Mutating a helical minibinder against a cnidarian WSC domain-containing protein

The target was a WSC domain-containing protein from Cnidaria, possibly a single domain of it: MRIEDLSVGVEYNSLGCFKDGTPQALPLLLKSFRGNIDWTDMTKIVRACAEIAKERGLPVFGIQYYGECWSGLDAENTYNKYGPSGNCWNGVGKEKTNYVYKI

The starting design was a 77-residue minibinder: QSEEERMMLVFGILQGRAKSYMEKLQAGGKLSNKEMNTLVEKVDKYEEKFEKRGKEKEAKILHDAKTAVIEKAPANQ

The predicted pose of the binder on its target:
Amino acid sequence: MRIEDLSVGVEYNSLGCFKDGTPQALPLLLKSFRGNIDWTDMTKIVRACAEIAKERGLPVFGIQYYGECWSGLDAENTYNKYGPSGNCWNGVGKEKTNYVYKI
Amino acid sequence: QSEEERMMLVFGILQGRAKSYMEKLQAGGKLSNKEMNTLVEKVDKYEEKFEKRGKEKEAKILHDAKTAVIEKAPANQ
């Protein structure tokens, strides 16, 4: 009961803001929330992405382009392969940039 | 040729829309999520169209206009 009592939603921590490239650091698109963003609370997208990533057994996920939820089978080892970036905003990445989290 | 003319017309409309939104935000007004999502989607579409035709300056102008609106809007929450 303790874990179920502590968590109504998925817990996760920030790993930071990272460049993306070709091939993508996080190559698996889990879902895009673009077109349906609540711009007043970007944590809704982060929580939703975390839930999908956890359901699929993927411990690392990132948000790119404001509302794209990405991950990958080797994401724990690849998320930072193009180096850190400043091209993030409010806990999500902008174009070609991932703001990365770990569950 | 007429596709390029339509693209330049939309370019002007989107610049004007972004400018109007910035003026509203600078005056302390708010944009709805629908206004924000619509602006972002239309700018994204035309950014891509301009890039595919080698019109990188026009794409960058729209990109920068969109980004400015996005980053200003939360200040009014």
């Amino acid at each position: 009961m303790r874990i179920e009592d502590l968590s109504v939603g998925v817990e996760y921590n920030s790993l930071g803001c990272f460049k993306d490239g070709t091939p993508q650091a996080l190559p698996l698109l889990l879902k895009s929330f673009r077109g349906n963003i609540d711009w007043t609370d970007m944590t809704k997208i982060v929580r939703a992405c975390a839930e999908i990533a956890k359901e699929r057994g993927l411990p690392v996920f990132g948000i790119q382009y404001y509302g794209e939820c990405w991950s990958g089978l080797d994401a724990e080892n690849t998320y930072n392969k193009y180096g850190p970036s400043g091209n993030c905003w409010n806990g999500v990445g902008k174009e070609k940039t991932n703001y990365v989290y770990k569950i | 040729q007429s596709e390029e003319e339509r693209m330049m017309l939309v370019f002007g409309i989107l610049q004007g829309r972004a400018k109007s939104y910035m003026e509203k935000l600078q005056a302390g007004g708010k944009l709805s999520n629908k206004e924000m999502n619509t602006l972002v989607e239309k700018v994204d579409k035309y950014e891509e169209k301009f890039e595919k035709r080698g019109k990188e300056k026009e794409a960058k102008i729209l990109h920068d206009a969109k980004t400015a609106v996005i980053e200003k809007a939360p200040a009014n929450q």

The site lay in the target's loops, which presented aromatic side chains (Trp39, Tyr65, Tyr66 and Trp89) alongside charged ones (Arg34, Asp38, Lys94 and Glu95). The binder faced them with its second and third helices. None of these binders was made or assayed, so all structures and outcomes are computed. Each variant was built from, and compared with, the best design up to that point, called the parent. Mutations always refer to the binder.

Thr67Leu changed a helix 3 threonine that only grazed the target's Tyr66 and Lys94. Predicted binding was weaker, and the starting design remained the parent. The variant could not be placed reliably on the target, so there were no new contacts to inspect. Possibly the larger leucine needed more room than the position offered.

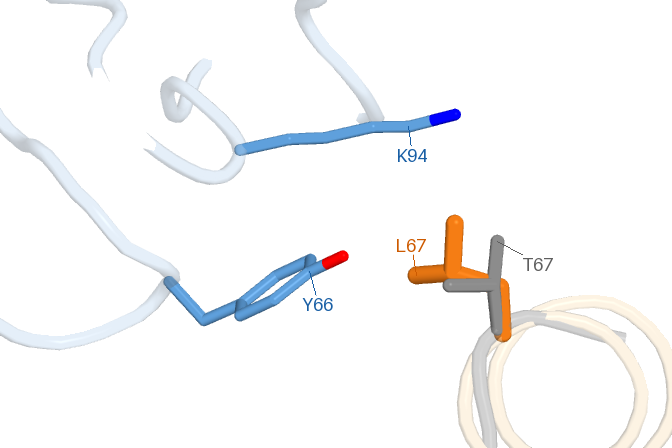
Thr67Leu beside target Tyr66 and Lys94, with the old side chain in gray, the new one in orange and target residues in blue. The close-ups each come from a single predicted structure, whose polar contacts are dashed; only those that persist from model to model count as bonds in the text.

Glu41Asn replaced a helix 2 glutamate that rested against the target's Gly35. The variant scored about level with the parent and was not kept. The shorter, neutral asparagine hardly reached Gly35, which suggests that this contact was worth little in the starting design.

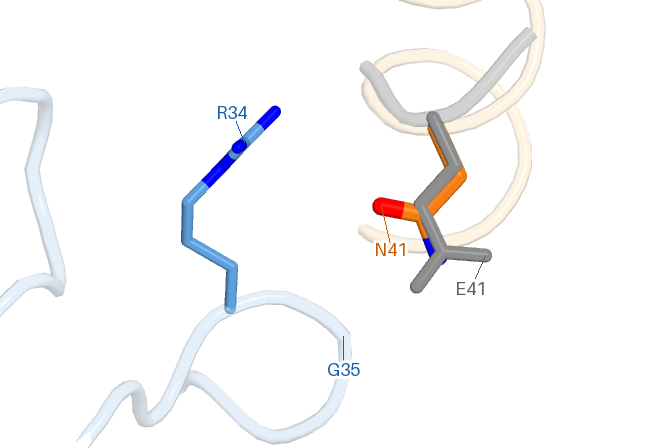
Glu41Asn with the target's Arg34 and Gly35.

Glu47Leu removed a helix 2 carboxylate that sat near another negative charge, the target's Glu95. Computed binding went up, and the variant became the parent. Leucine made no lasting contact with the target, so the likely benefit was relief of repulsion between like charges.

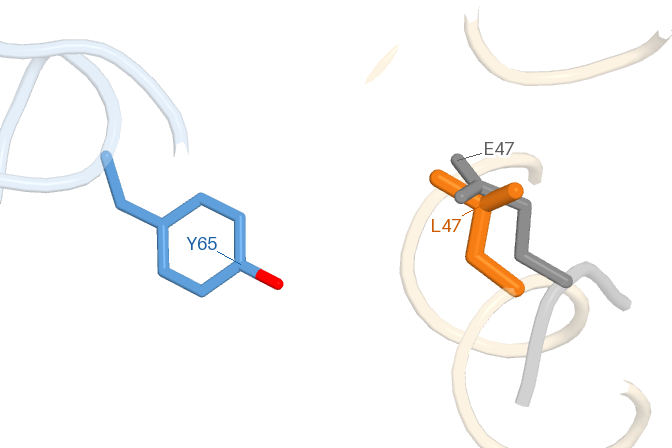
Glu47Leu shown with Tyr65 of the target.

Gln26Arg added a positive charge on helix 1, where the glutamine had no regular contact with the target. It scored above the parent and was carried forward along with Leu47. The arginine did not engage the target either, although the binder's Glu41 now lay against target Arg34. An indirect effect on charge balance or helix stability is possible, but the contacts do not settle the cause.

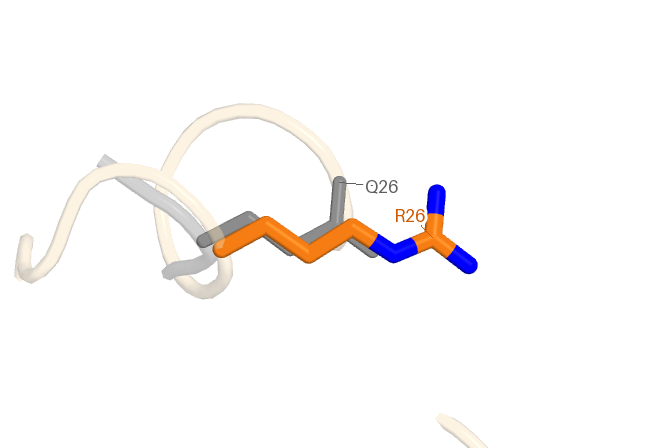
Gln26Arg, with no target residue near enough to be drawn.

Ile70Leu exchanged one isomer for another at a helix 3 position nestled against the target's Trp39, Tyr66 and Trp89. Predicted binding was much weaker, so isoleucine stayed. Leucine still met Trp39 and Tyr66 but missed Trp89. The two side chains are similarly hydrophobic and differ in where they branch, so shape probably mattered here.

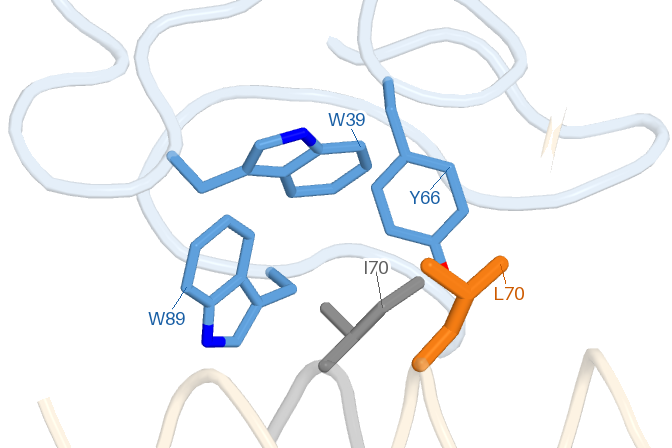
Ile70Leu among target Trp39, Tyr66 and Trp89.

Gln77Phe altered the binder's C-terminal residue, which leaned on the target's Thr40. Computed binding was essentially unchanged, and the parent was retained. The ring reached target Trp39 as well as Thr40. Elsewhere, binder Asp44 gained a hydrogen bond to target Tyr65, while binder Glu41 came away from target Arg34. These shifts may have cancelled, or packing by a mobile chain end may have been worth little.

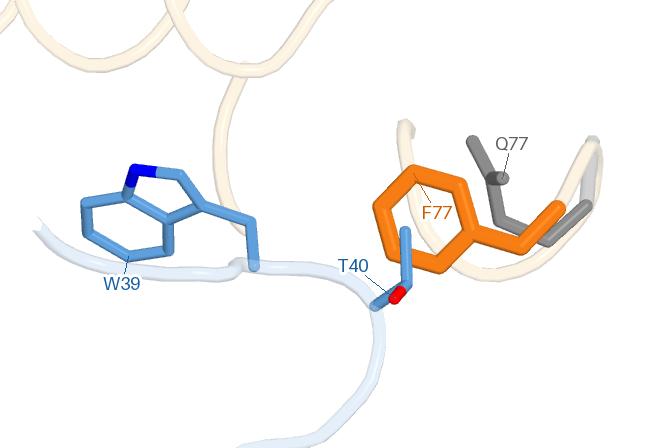
Gln77Phe next to Trp39 and Thr40 of the target.

Asn33Met replaced a helix 2 asparagine that sat against the target's Asp38 and hydrogen-bonded both to it and to the backbone of Trp39. The variant was predicted to bind worse and was dropped. Methionine lay along target Asn36, Ile37 and Asp38 without forming those bonds. Binder Asp44 and Gln77 picked up hydrogen bonds to target Tyr65 and Thr40, respectively, but these apparently did not make up for losing a well-placed amide.

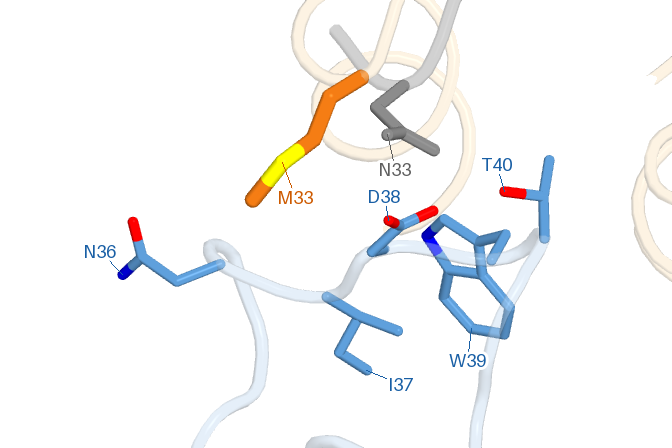
Asn33Met alongside target Asn36, Ile37, Asp38, Trp39 and Thr40.

Met36Lys put a charge where a helix 2 methionine pressed against the target's Trp39. It scored far below the parent and was discarded. No dependable model of the complex emerged. Lysine is long and flexible like methionine, but its charged tip is costly to take out of water, which probably made it a poor substitute beside the indole ring.

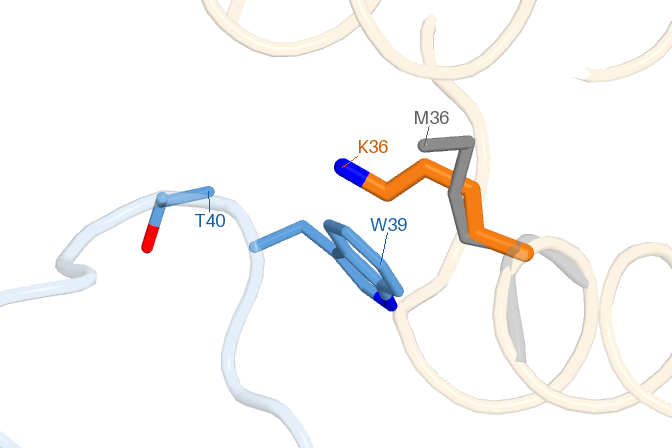
Met36Lys with target Trp39 and Thr40.

Thr67Leu came up again, now in the parent carrying Arg26 and Leu47, where the threonine still just brushed target Tyr66 and Lys94. Computed binding went down sharply, and threonine was retained. Leucine made only glancing contact with Tyr66, and the binder's Glu71 lost its contact with target Trp89. The extra bulk may have disturbed the seating of helix 3, which would fit both attempts.

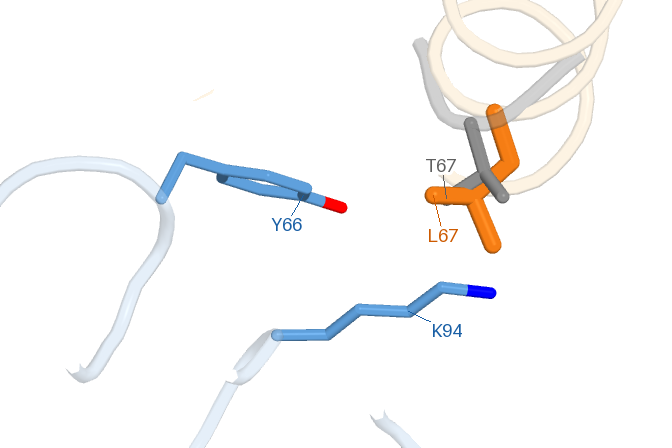
Thr67Leu near the target's Tyr66 and Lys94.

Pro74Ile changed a proline late in helix 3 that touched the target's Trp89. Predicted binding was stronger, and Ile74 joined the parent. The isoleucine spanned target Trp39 and Trp89. Binder Asp44 and Lys66 gained hydrogen bonds to target Tyr65, and binder Glu71 settled against target Lys94. In exchange, the binder's Val40 eased off Trp39 and its Ile70 left both tryptophans. Position 74 seems to have taken over that packing as the interface shifted, and removing a proline may also have steadied the helix.

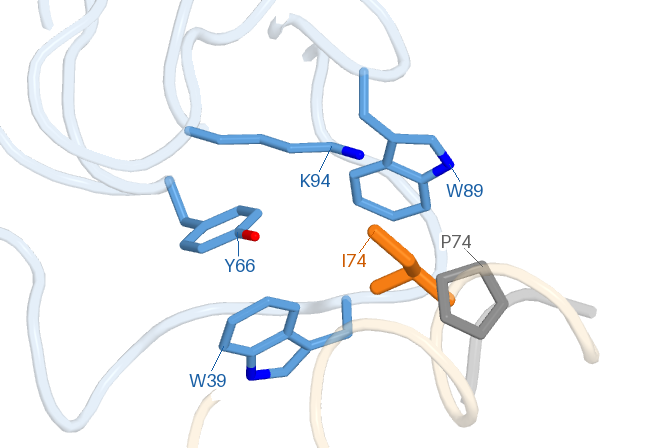
Pro74Ile with target Trp39, Tyr66, Trp89 and Lys94, the old binder superimposed on the new pose.

Glu71Tyr replaced a helix 3 glutamate that lay against the target's Lys94 and formed a salt bridge with it. This variant was predicted to bind better and became the parent. Tyrosine kept the packing without the salt bridge, while binder Glu41 gained a salt bridge to target Arg34. An aromatic ring can cover the hydrocarbon stem of a lysine, which may have been worth more than an exposed ion pair, though the new bridge could also have contributed.

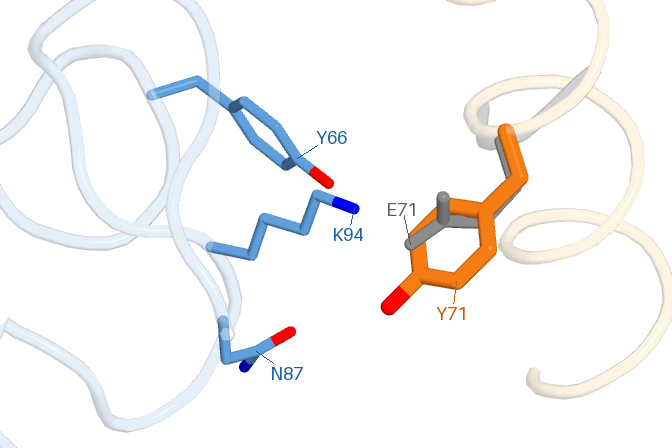
Glu71Tyr with Tyr66, Asn87 and Lys94 of the target.

Ile74Glu introduced an acid where isoleucine spanned the target's Trp39 and Trp89. The mutation was predicted to hurt binding badly and was not adopted. The variant's position on the target was too uncertain to read contacts from. Most likely, a carboxylate lost its surrounding water between the rings without replacing the hydrophobic packing.

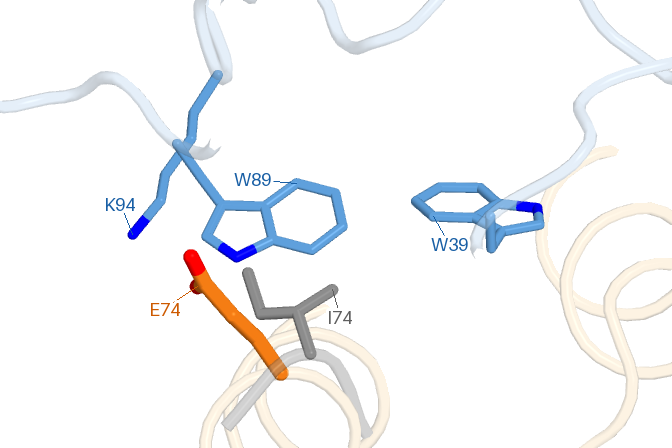
Ile74Glu overlaid on the parent's pose, with target Trp39, Trp89 and Lys94.

Glu41Pro changed the glutamate that by now touched target Arg34 and Gly35 and paired with the arginine's charge. Computed binding fell steeply, so Glu41 stayed. Proline only skimmed Gly35, and the binder's Asn37 stopped packing against target Ile37. Asparagine had been tolerated here, albeit before the salt bridge formed, so distortion of helix 2 by proline probably added to the cost of losing the bridge.

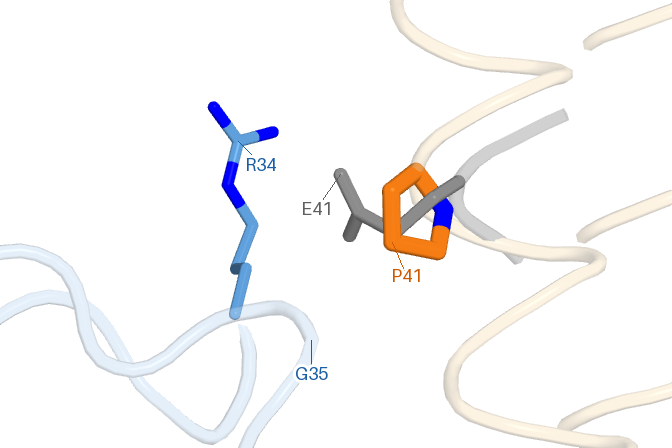
Glu41Pro beside target Arg34 and Gly35.

Asn37Lys replaced a helix 2 asparagine that fitted against the target's Gly35 and Ile37 and hydrogen-bonded to the Ile37 backbone and to Trp39. The variant scored far below the parent and was set aside. It yielded no trustworthy bound structure. A short amide can both donate and accept hydrogen bonds, and the longer lysine, which only donates, presumably could not reproduce that arrangement.

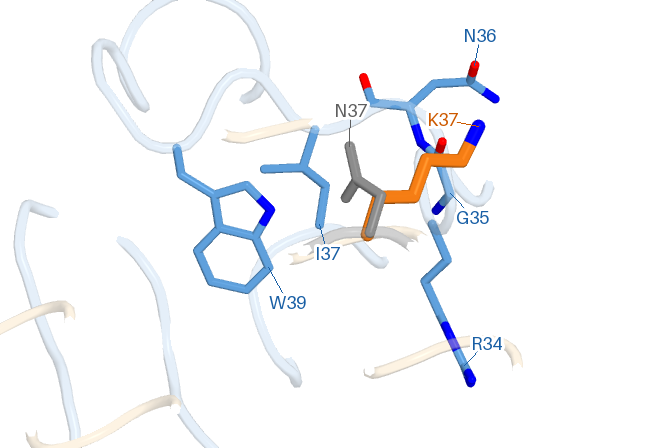
Asn37Lys overlaid on the parent's pose, with target Arg34, Gly35, Asn36, Ile37 and Trp39.

Ile70His put an imidazole in place of the isoleucine, which in this parent rested on the target's Tyr66. Predicted binding was far weaker, and the parent stood. Histidine touched both Tyr66 and target Trp39, so lost contacts do not explain the result. Together with the leucine variant, it suggests a need for isoleucine's particular nonpolar shape.

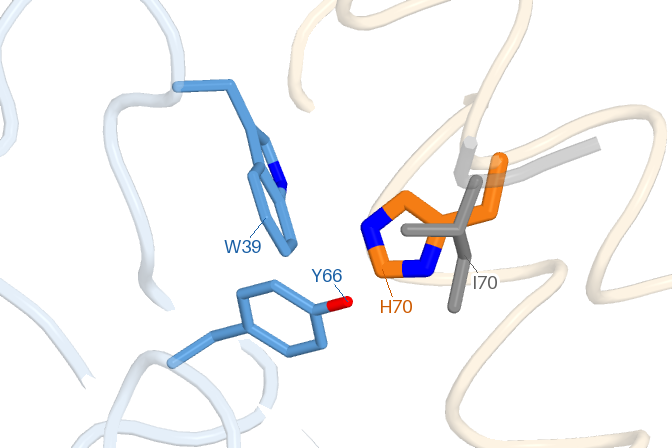
Ile70His with the target's Trp39 and Tyr66.

Ile74Phe enlarged the side chain that bridged target Trp39 and Trp89. It was predicted to bind much worse, and isoleucine was kept. The ring met target Trp89 and Asn90 but left Trp39. Binder Asp44 and Lys66 lost their hydrogen bonds to target Tyr65, binder Tyr71 left target Lys94, and Asp44 ended up near the like-charged target Glu95. Binder Asn37 and Val40 did gain contact with target Asn36 and Trp39, respectively, but the larger ring appears to have pushed the interface out of alignment.

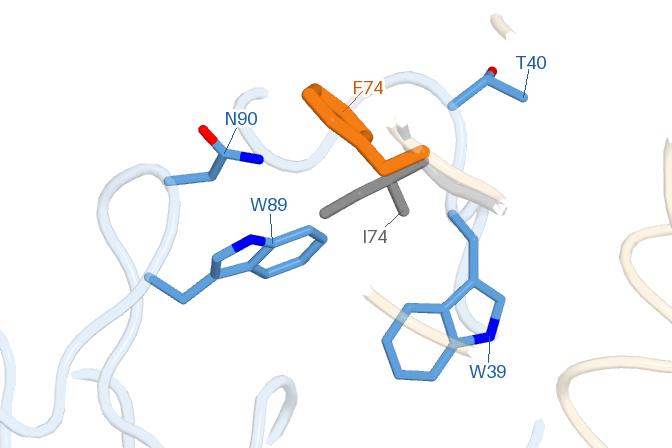
Ile74Phe with target Trp39, Thr40, Trp89 and Asn90, the old binder superimposed on the new pose.

Val40Trp placed a large ring on helix 2, where valine made only faint contact with the target's Trp39 and Tyr65. Computed binding dropped a long way, and the mutation was not kept. The tryptophan reached target Arg34, Ile37, Trp39, Tyr65 and Tyr66, and binder Asp44, Ile70 and Ile74 also gained packing. However, binder Glu41 lost its hold on target Arg34 and Gly35, including the salt bridge. The ring may have acted as a wedge, touching more of the target while spoiling the fit.

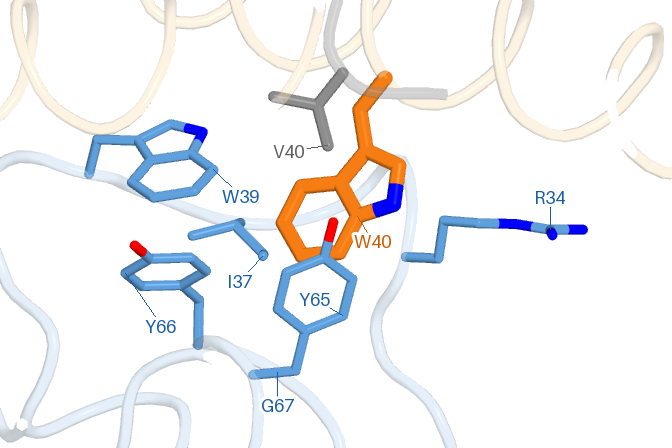
Val40Trp among target Arg34, Ile37, Trp39, Tyr65, Tyr66 and Gly67.

The best design overall was Gln26Arg/Glu47Leu/Glu71Tyr/Pro74Ile, which had a confidently modelled interface and was predicted to bind far better than the starting design.

Its sequence was: QSEEERMMLVFGILQGRAKSYMEKLRAGGKLSNKEMNTLVEKVDKYLEKFEKRGKEKEAKILHDAKTAVIYKAIANQ

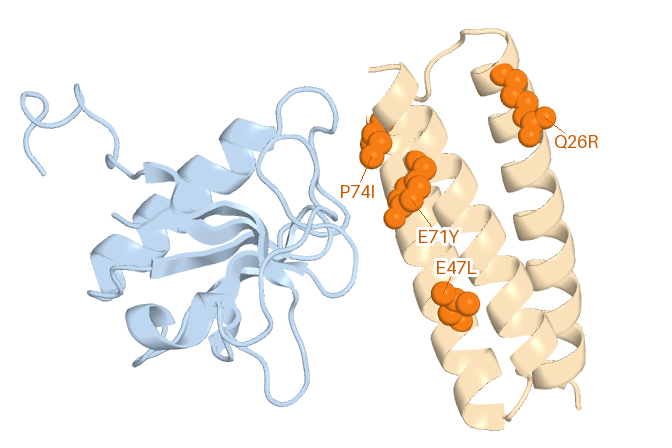
The whole final complex, with the target in pale blue, the binder in pale orange and side chains that differ from the start as orange spheres.

On binder helix 2, the predictions favored asparagines at 33 and 37 to hydrogen-bond with the target's Ile37 to Trp39 stretch, and a nonpolar methionine at 36 against Trp39. Acids at binder positions 41 and 44 paired with target Arg34, whereas position 47 did better uncharged, probably because of target Glu95. Binder Asp44, His63 and Lys66 supplied the polar contacts to target Tyr65 and Glu95, but they were never mutated, so their importance is untested.

On binder helix 3, the predictions favored isoleucine at 70 against target Tyr66, isoleucine at 74 across target Trp39 and Trp89, and tyrosine at 71 against target Lys94. Arginine at binder position 26 was expected to help from outside the interface. The changes to avoid in the binder were lysine at 36 or 37, glutamate at 74, loss of the amide at 33, proline at 41, extra bulk at 40, 67 or 74, and even a close substitute at 70. Around this target's aromatic rings, predicted binding seemed to reward a matching shape more than a larger side chain.